# Substitutions in a minibinder against a bacterial Hsp90 activator homologue

The target is a bacterial Activator of Hsp90 ATPase homologue 1/2-like C-terminal domain-containing protein.

Target sequence: MSSHAITVRKLLHASRDEVFDAWLDAEGLCAWMLPGTMKHCDAMLEPRVGGRFHIFMRSSRIEYAHSGEYRVLDRPSKLVFTWQSSYMNQQETLVTVDLFDRDGLCELVLTHERVPSELAPKGVSIGWRQMLDKLDASLQAPGANAIVQPRA

Starting binder: SDDEEALKEIDKQAKKFNKALKKATAKNQNPSDKEKDEVIKYARKLIKLYQKNKKFEDPEDMYLLTPTIAMLQ

This is the structural model for those sequences.
């Protein structure tokens, strides 16, 4: 049985701190971690090394779950976590997220290793790119940084 | 009508698939052969219903059902 790795890169219009923290915000996570037109996400996270996460997603009719364990949480520059999904027969894979400062923006490099050969690499890459595009959009939302004015 | 019956059957098989998949993955262990067979059965039924009733097809479901079968075989 063979496996492969994929890499996805994106320049995000937010700081490394903001991008790092978005990966560990259970309520915010469901705003962006939904590939394509999926309709529902619930997330439960234990955001510490050795902690686990569970993410539930639903299309219009069918439901899938993802889960894993945090292996590295080096704020603000690196997250590593295992990743297993019900559509992969719970086969454990590994995701590394590296964050680089680029003049106040964040270059995110995601590497997903041990991806089973039964999965098309293009489909896995597209799913991640769709979610990262949503992350960038969510971090740029006008309410995120502009609504509250200090008094006096 | 035929559309109402098709939607009803699609929804029925999707619910069976969801239940079978949850059972197969609940223990954080490899599913038994019987659990695998149940997931594959309902995944195949749902794919066939979508193929016969393409106007009700959910592309996200098709994207997920095919690798689900491949991984369990």

All structures and effects on binding are computed rather than measured, with each verdict reflecting how a structure prediction model rates the interface.

## Design 1: N18K, L64G and M71Y

Problem: The starting binder is our first parent. What follows from N18K in helix 1, with L64G and M71Y in helix 3?

Solution: The design ranks far worse and cannot be placed reliably on the target. In the parent, Asn18 hydrogen-bonds to the backbone of target Arg61 and Glu63, Leu64 rests against target Tyr64 and Tyr87, and Met71 nestles among target residues including Met88 and Pro116. Any of the substitutions could be responsible.

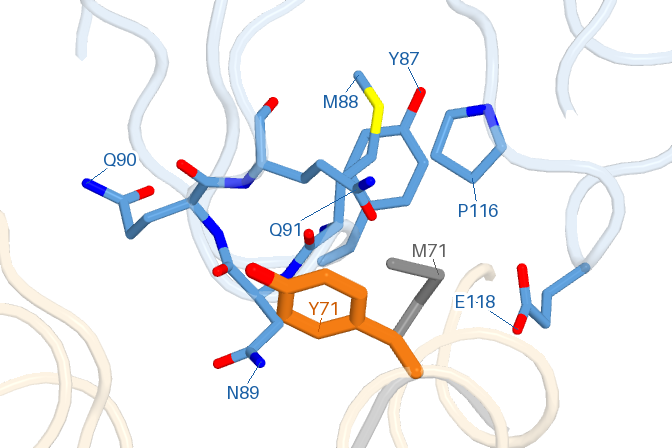
M71Y overlaid on the parent's pose, with the old side chain gray, the new one orange and target residues, including Met88 and Pro116, blue. Dashes in these pictures mark polar contacts in a single prediction; the text goes by what most predictions agree on, which may be fewer bonds.

## Design 2: F17Y

Problem: What does adding a hydroxyl to the binder's Phe17, in helix 1, do?

Solution: F17Y is predicted to be harmful. Phenylalanine touches target Ile62 and Tyr64, whereas tyrosine keeps only Ile62. Other contacts also shift, but the polar hydroxyl may suit this hydrophobic patch poorly.

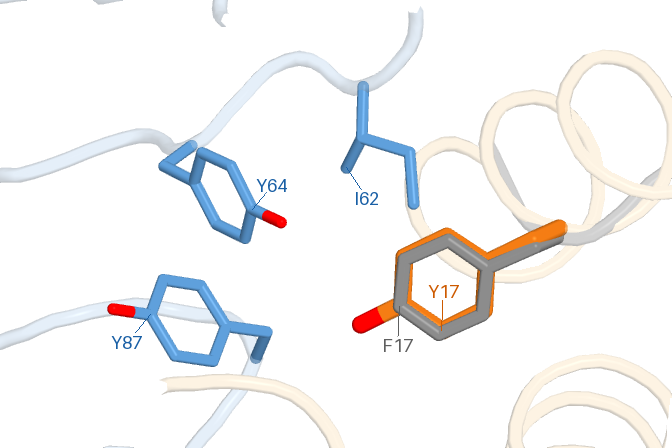
F17Y beside target Ile62, Tyr64 and Tyr87.

## Design 3: L65V

Problem: How does the binder fare with a shorter hydrophobic residue in helix 3, L65V?

Solution: It ranks worse. Both side chains meet target Ile62, so the contacts alone do not explain the drop. Valine's lower helix propensity may contribute.

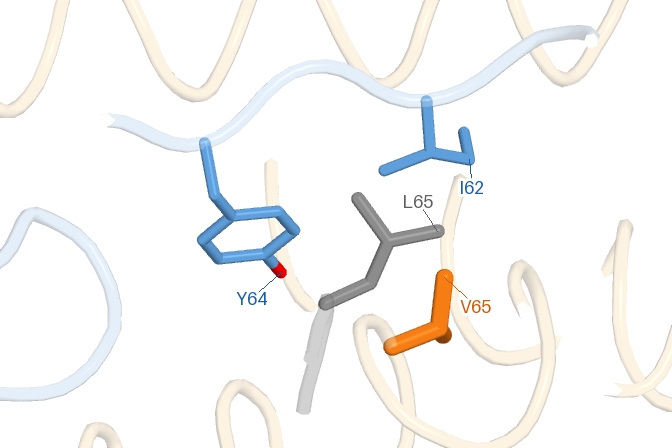
L65V with target Ile62 and Tyr64.

## Design 4: L72V

Problem: What about the same exchange near the end of helix 3, L72V?

Solution: The predicted effect is strongly negative. The parent's Leu72 leans on target Asn89, and with valine no dependable pose emerges. This position may need a longer reach.

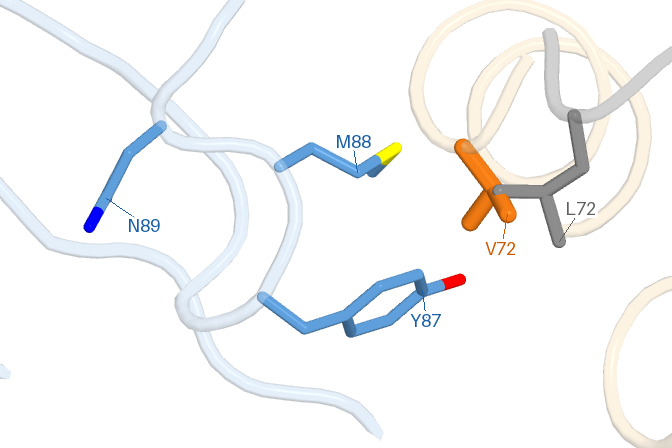
L72V near target Tyr87, Met88 and Asn89.

## Design 5: D61T and L72S

Problem: D61T and L72S put small hydroxyl-bearing residues into helix 3. Where does this design rank?

Solution: It ranks far worse, and its placement is uncertain. The parent's Asp61 hydrogen-bonds to target Ser59 and touches target Ile62. Serine, like valine, shortens binder position 72, but its effect cannot be separated from the loss of the carboxylate.

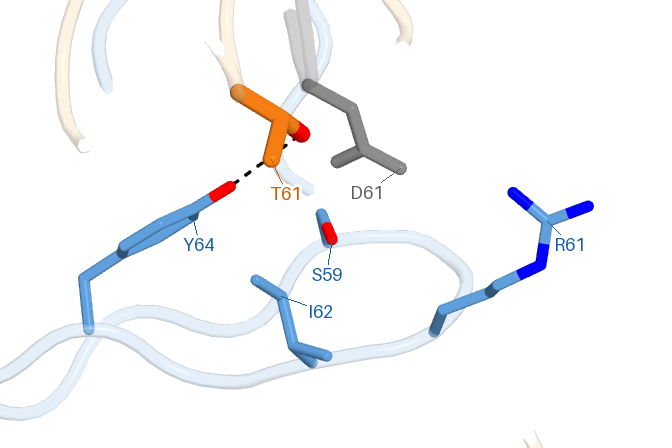
D61T among target Ser59, Arg61, Ile62 and Tyr64.

## Design 6: D11E, K22Y and L65A

Problem: What happens when D11E and K22Y in helix 1 accompany L65A in helix 3?

Solution: The design is far inferior by the score, with no trustworthy pose. In the parent, Asp11 forms a salt bridge with target Arg61, Lys22 has no consistent partner, and Leu65 covers target Ile62. A cost from shrinking Leu65 would agree with L65V, though it is not isolated here.

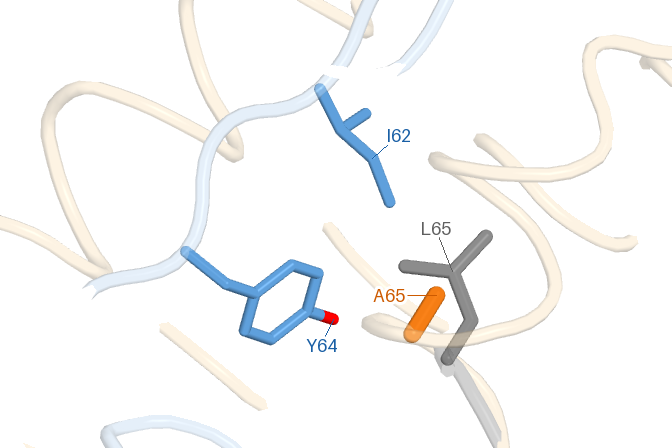
L65A superimposed on the parent's pose, with target Ile62 and Tyr64.

## Design 7: F17R

Problem: F17R trades an aromatic ring in helix 1 for a positive charge. What is the effect?

Solution: It is predicted to be very harmful. The ring that lies against target Ile62 and Tyr64 is gone, and the binder cannot be positioned with confidence. Together with F17Y, this suggests a preference for a fully nonpolar side chain.

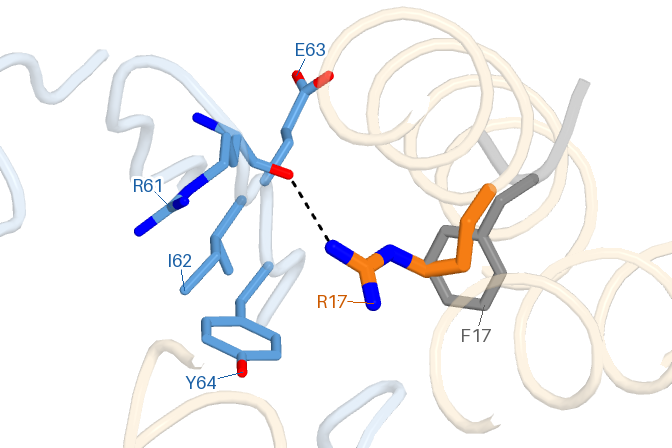
F17R alongside target Arg61, Ile62, Glu63 and Tyr64.

## Design 8: E60M

Problem: E60M removes a charge early in helix 3. How does it compare?

Solution: It ranks better and becomes the parent. Glutamate hydrogen-bonds to the backbone of target Thr37, whereas methionine settles against target Pro35, Thr37 and Met38. A flexible hydrophobic chain probably suits this loop's nonpolar surface and avoids the cost of stripping water from a carboxylate.

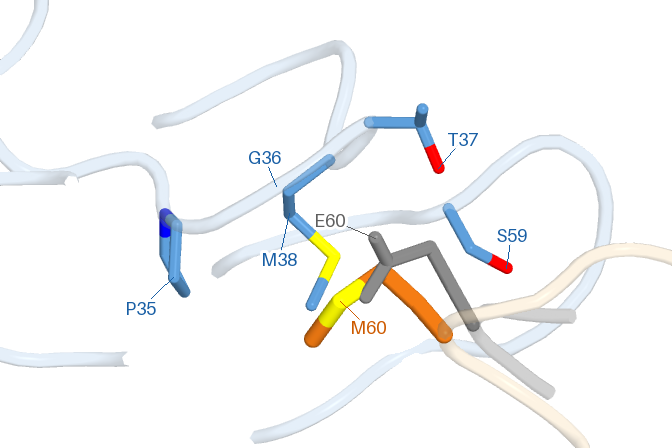
E60M with target Pro35, Gly36, Thr37, Met38 and Ser59.

## Design 9: K55D

Problem: Does reversing a charge in the loop before helix 3, K55D, matter?

Solution: It is predicted to be harmless but no help, so the parent stays. Neither side chain engages the target steadily, which probably explains the similar ranking.

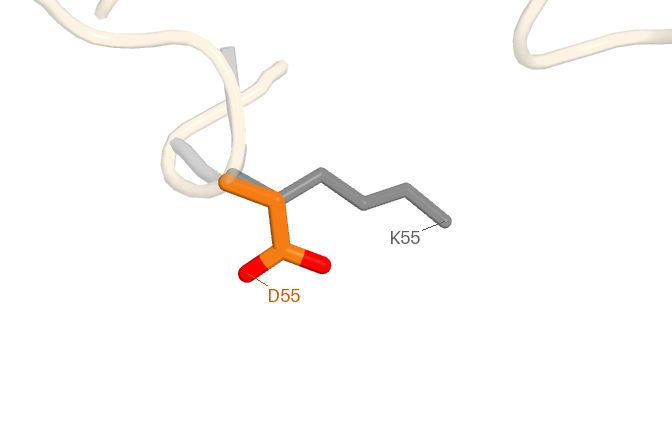
K55D, with no target residue near enough to draw.

## Design 10: P31A, M60Q and T68A

Problem: How does the loop substitution P31A do alongside M60Q and T68A in helix 3?

Solution: The design ranks far worse. Binder Gln60 regains the hydrogen bond to target Thr37's backbone and touches target Met38 and Ser59, but gives up Pro35. The backbone of binder Ala31 bonds to target Asn89, while Ala68, like the threonine it replaces, only grazes target Tyr87. Losing methionine's nonpolar contact is one plausible cause among these changes.

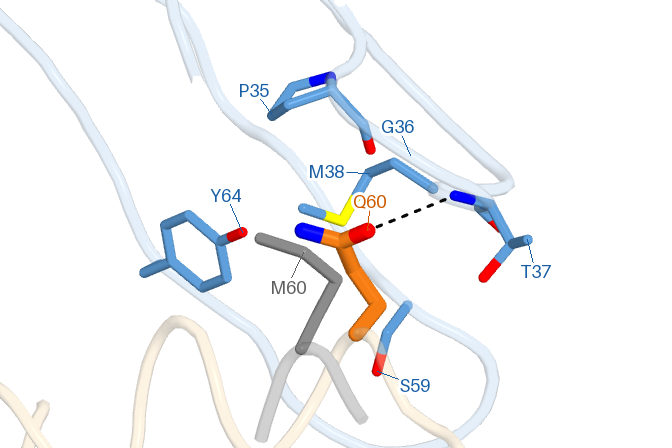
M60Q with target residues including Pro35, Thr37, Met38 and Ser59.

## Design 11: L46V and L72Y

Problem: L46V shrinks a side chain in helix 2, and L72Y enlarges one in helix 3. What is the net result?

Solution: The predicted effect is positive, and both carry forward. Binder Tyr72 keeps leucine's contact with target Asn89 and adds a hydrogen bond to target Ser86's backbone, while binder position 46 draws back from target Ile62. Binder Thr68 also gains a bond to target Tyr87's backbone. Tyrosine's length and hydroxyl offer a likely explanation, but neither substitution is tested alone.

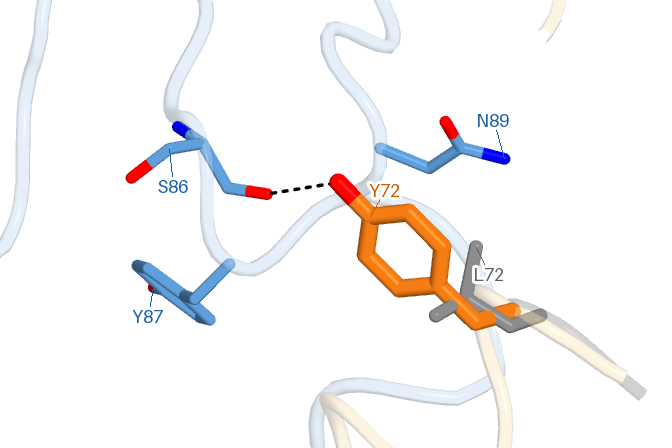
L72Y beside target Ser86, Tyr87 and Asn89.

## Design 12: T25A

Problem: What comes of trimming a threonine late in helix 1, T25A?

Solution: The design is far inferior by the score. The parent's Thr25 sits against target Ser86 and Gln90, but alanine instead meets target Phe56 and bonds through its backbone to target His54. Binder Leu21 also leaves target Ser86, suggesting that threonine helps hold this helix in place.

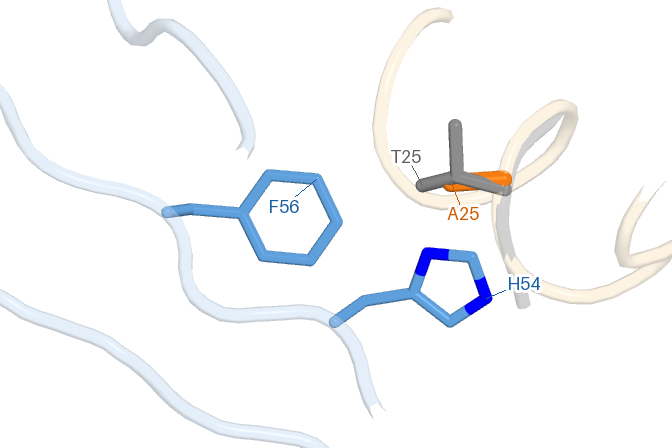
T25A with the old binder laid onto the new pose, near target His54 and Phe56.

## Design 13: P31Q

Problem: What does P31Q do in the loop after helix 1?

Solution: Its predicted effect is neutral, and it is not kept. Glutamine hydrogen-bonds to target Asn89, which proline merely touches, but binder Thr68 loses its bond to target Tyr87's backbone. The gain and loss may cancel.

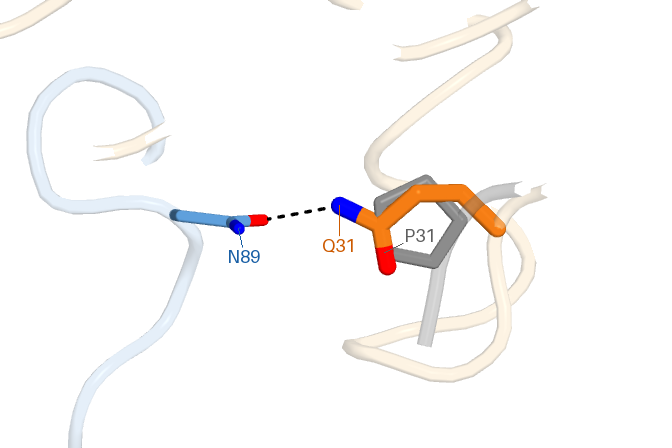
P31Q next to target Asn89.

## Design 14: N28Y, P31Q and Y63V

Problem: Suppose P31Q comes with N28Y in the same loop and Y63V in helix 3. What then?

Solution: The design is superior by the score and becomes the parent. Binder Tyr28 lies against target Asn89 and Gln90, where asparagine has no lasting contact, and binder Gln31 again bonds to Asn89. Binder Val63 gives up tyrosine's bonds to the backbone of target Gly123 and Val124. Since P31Q alone is neutral, the new ring at position 28 may drive the gain, although Y63V or the combination could too.

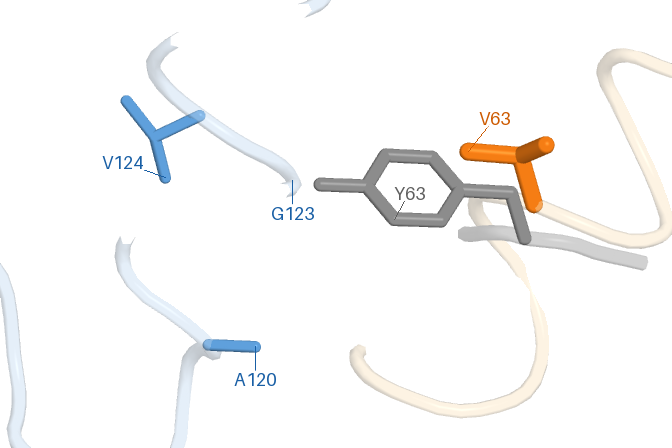
Y63V with target Ala120, Gly123 and Val124.

## Design 15: F56V

Problem: How does the binder respond to F56V in the loop before helix 3?

Solution: It ranks far worse. The backbone of binder Phe56 hydrogen-bonds to target Arg61. With valine that bond disappears, the pose shifts, and binder Ile10 also loses Arg61. The ring may shape the loop, so even a backbone contact can depend on a side chain.

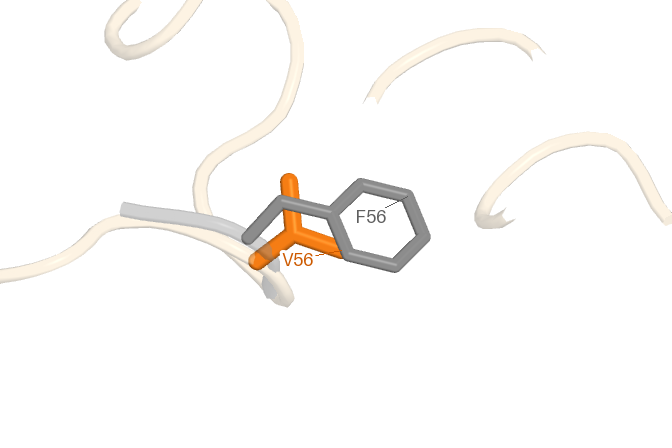
F56V with the old binder laid onto the new pose and no target residue close enough to draw.

## Design 16: Q31S and P67R

Problem: Q31S shortens a loop residue, and P67R replaces a proline in helix 3. How does the pair rank?

Solution: It ranks worse. Binder Ser31 only brushes target Asn89, losing glutamine's hydrogen bond. Binder Arg67 keeps proline's contact with target Tyr87 and bonds to target Leu119's backbone, but binder Phe56 loses its bond to target Arg61. The losses may outweigh the gains, and neither substitution can be singled out.

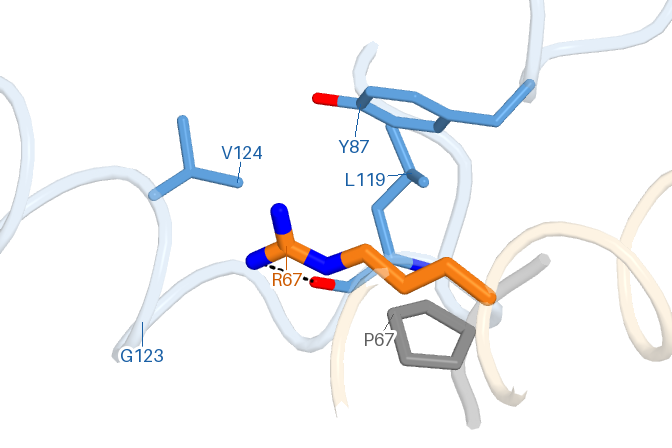
P67R among target Tyr87, Leu119, Gly123 and Val124.

## E60M, L46V, L72Y, N28Y, P31Q and Y63V together

Design 14 is the best overall. It carries these six substitutions, ranks far better than the starting binder and has a confidently predicted interface.

Final binder: SDDEEALKEIDKQAKKFNKALKKATAKYQNQSDKEKDEVIKYARKVIKLYQKNKKFEDPMDMVLLTPTIAMYQ

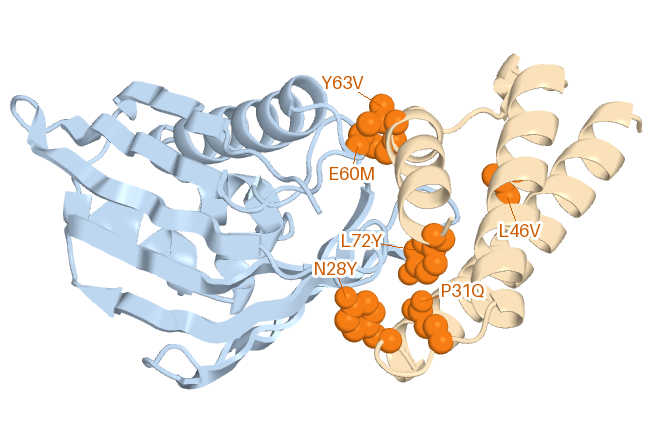
The final complex, with the target pale blue, the binder pale orange and side chains that differ from the start as orange spheres.

What does this target want? Around target Ile62 and Tyr64, the predictions favor a nonpolar face built from binder Phe17, Leu64 and Leu65. Polar contacts border it: binder Asp11, Asn18, Tyr50 and the Phe56 backbone hold target Arg61, while binder Asp58 and Asp61 bond to target Ser60 and Ser59, respectively. At the target's Pro35 to Met38 loop, methionine is favored over glutamate at binder position 60.

The target's Ser86 to Gln91 loop appears to suit large side chains and hydrogen-bonding groups. Binder Tyr28, Gln31, Met71 and Tyr72 supply these, though none is shown to help on its own.

The predictions argue against polar or charged groups at binder position 17 and against smaller side chains at positions 25, 56, 65 and 72. They also caution against relying on an added hydrogen bond when contacts elsewhere are lost with it.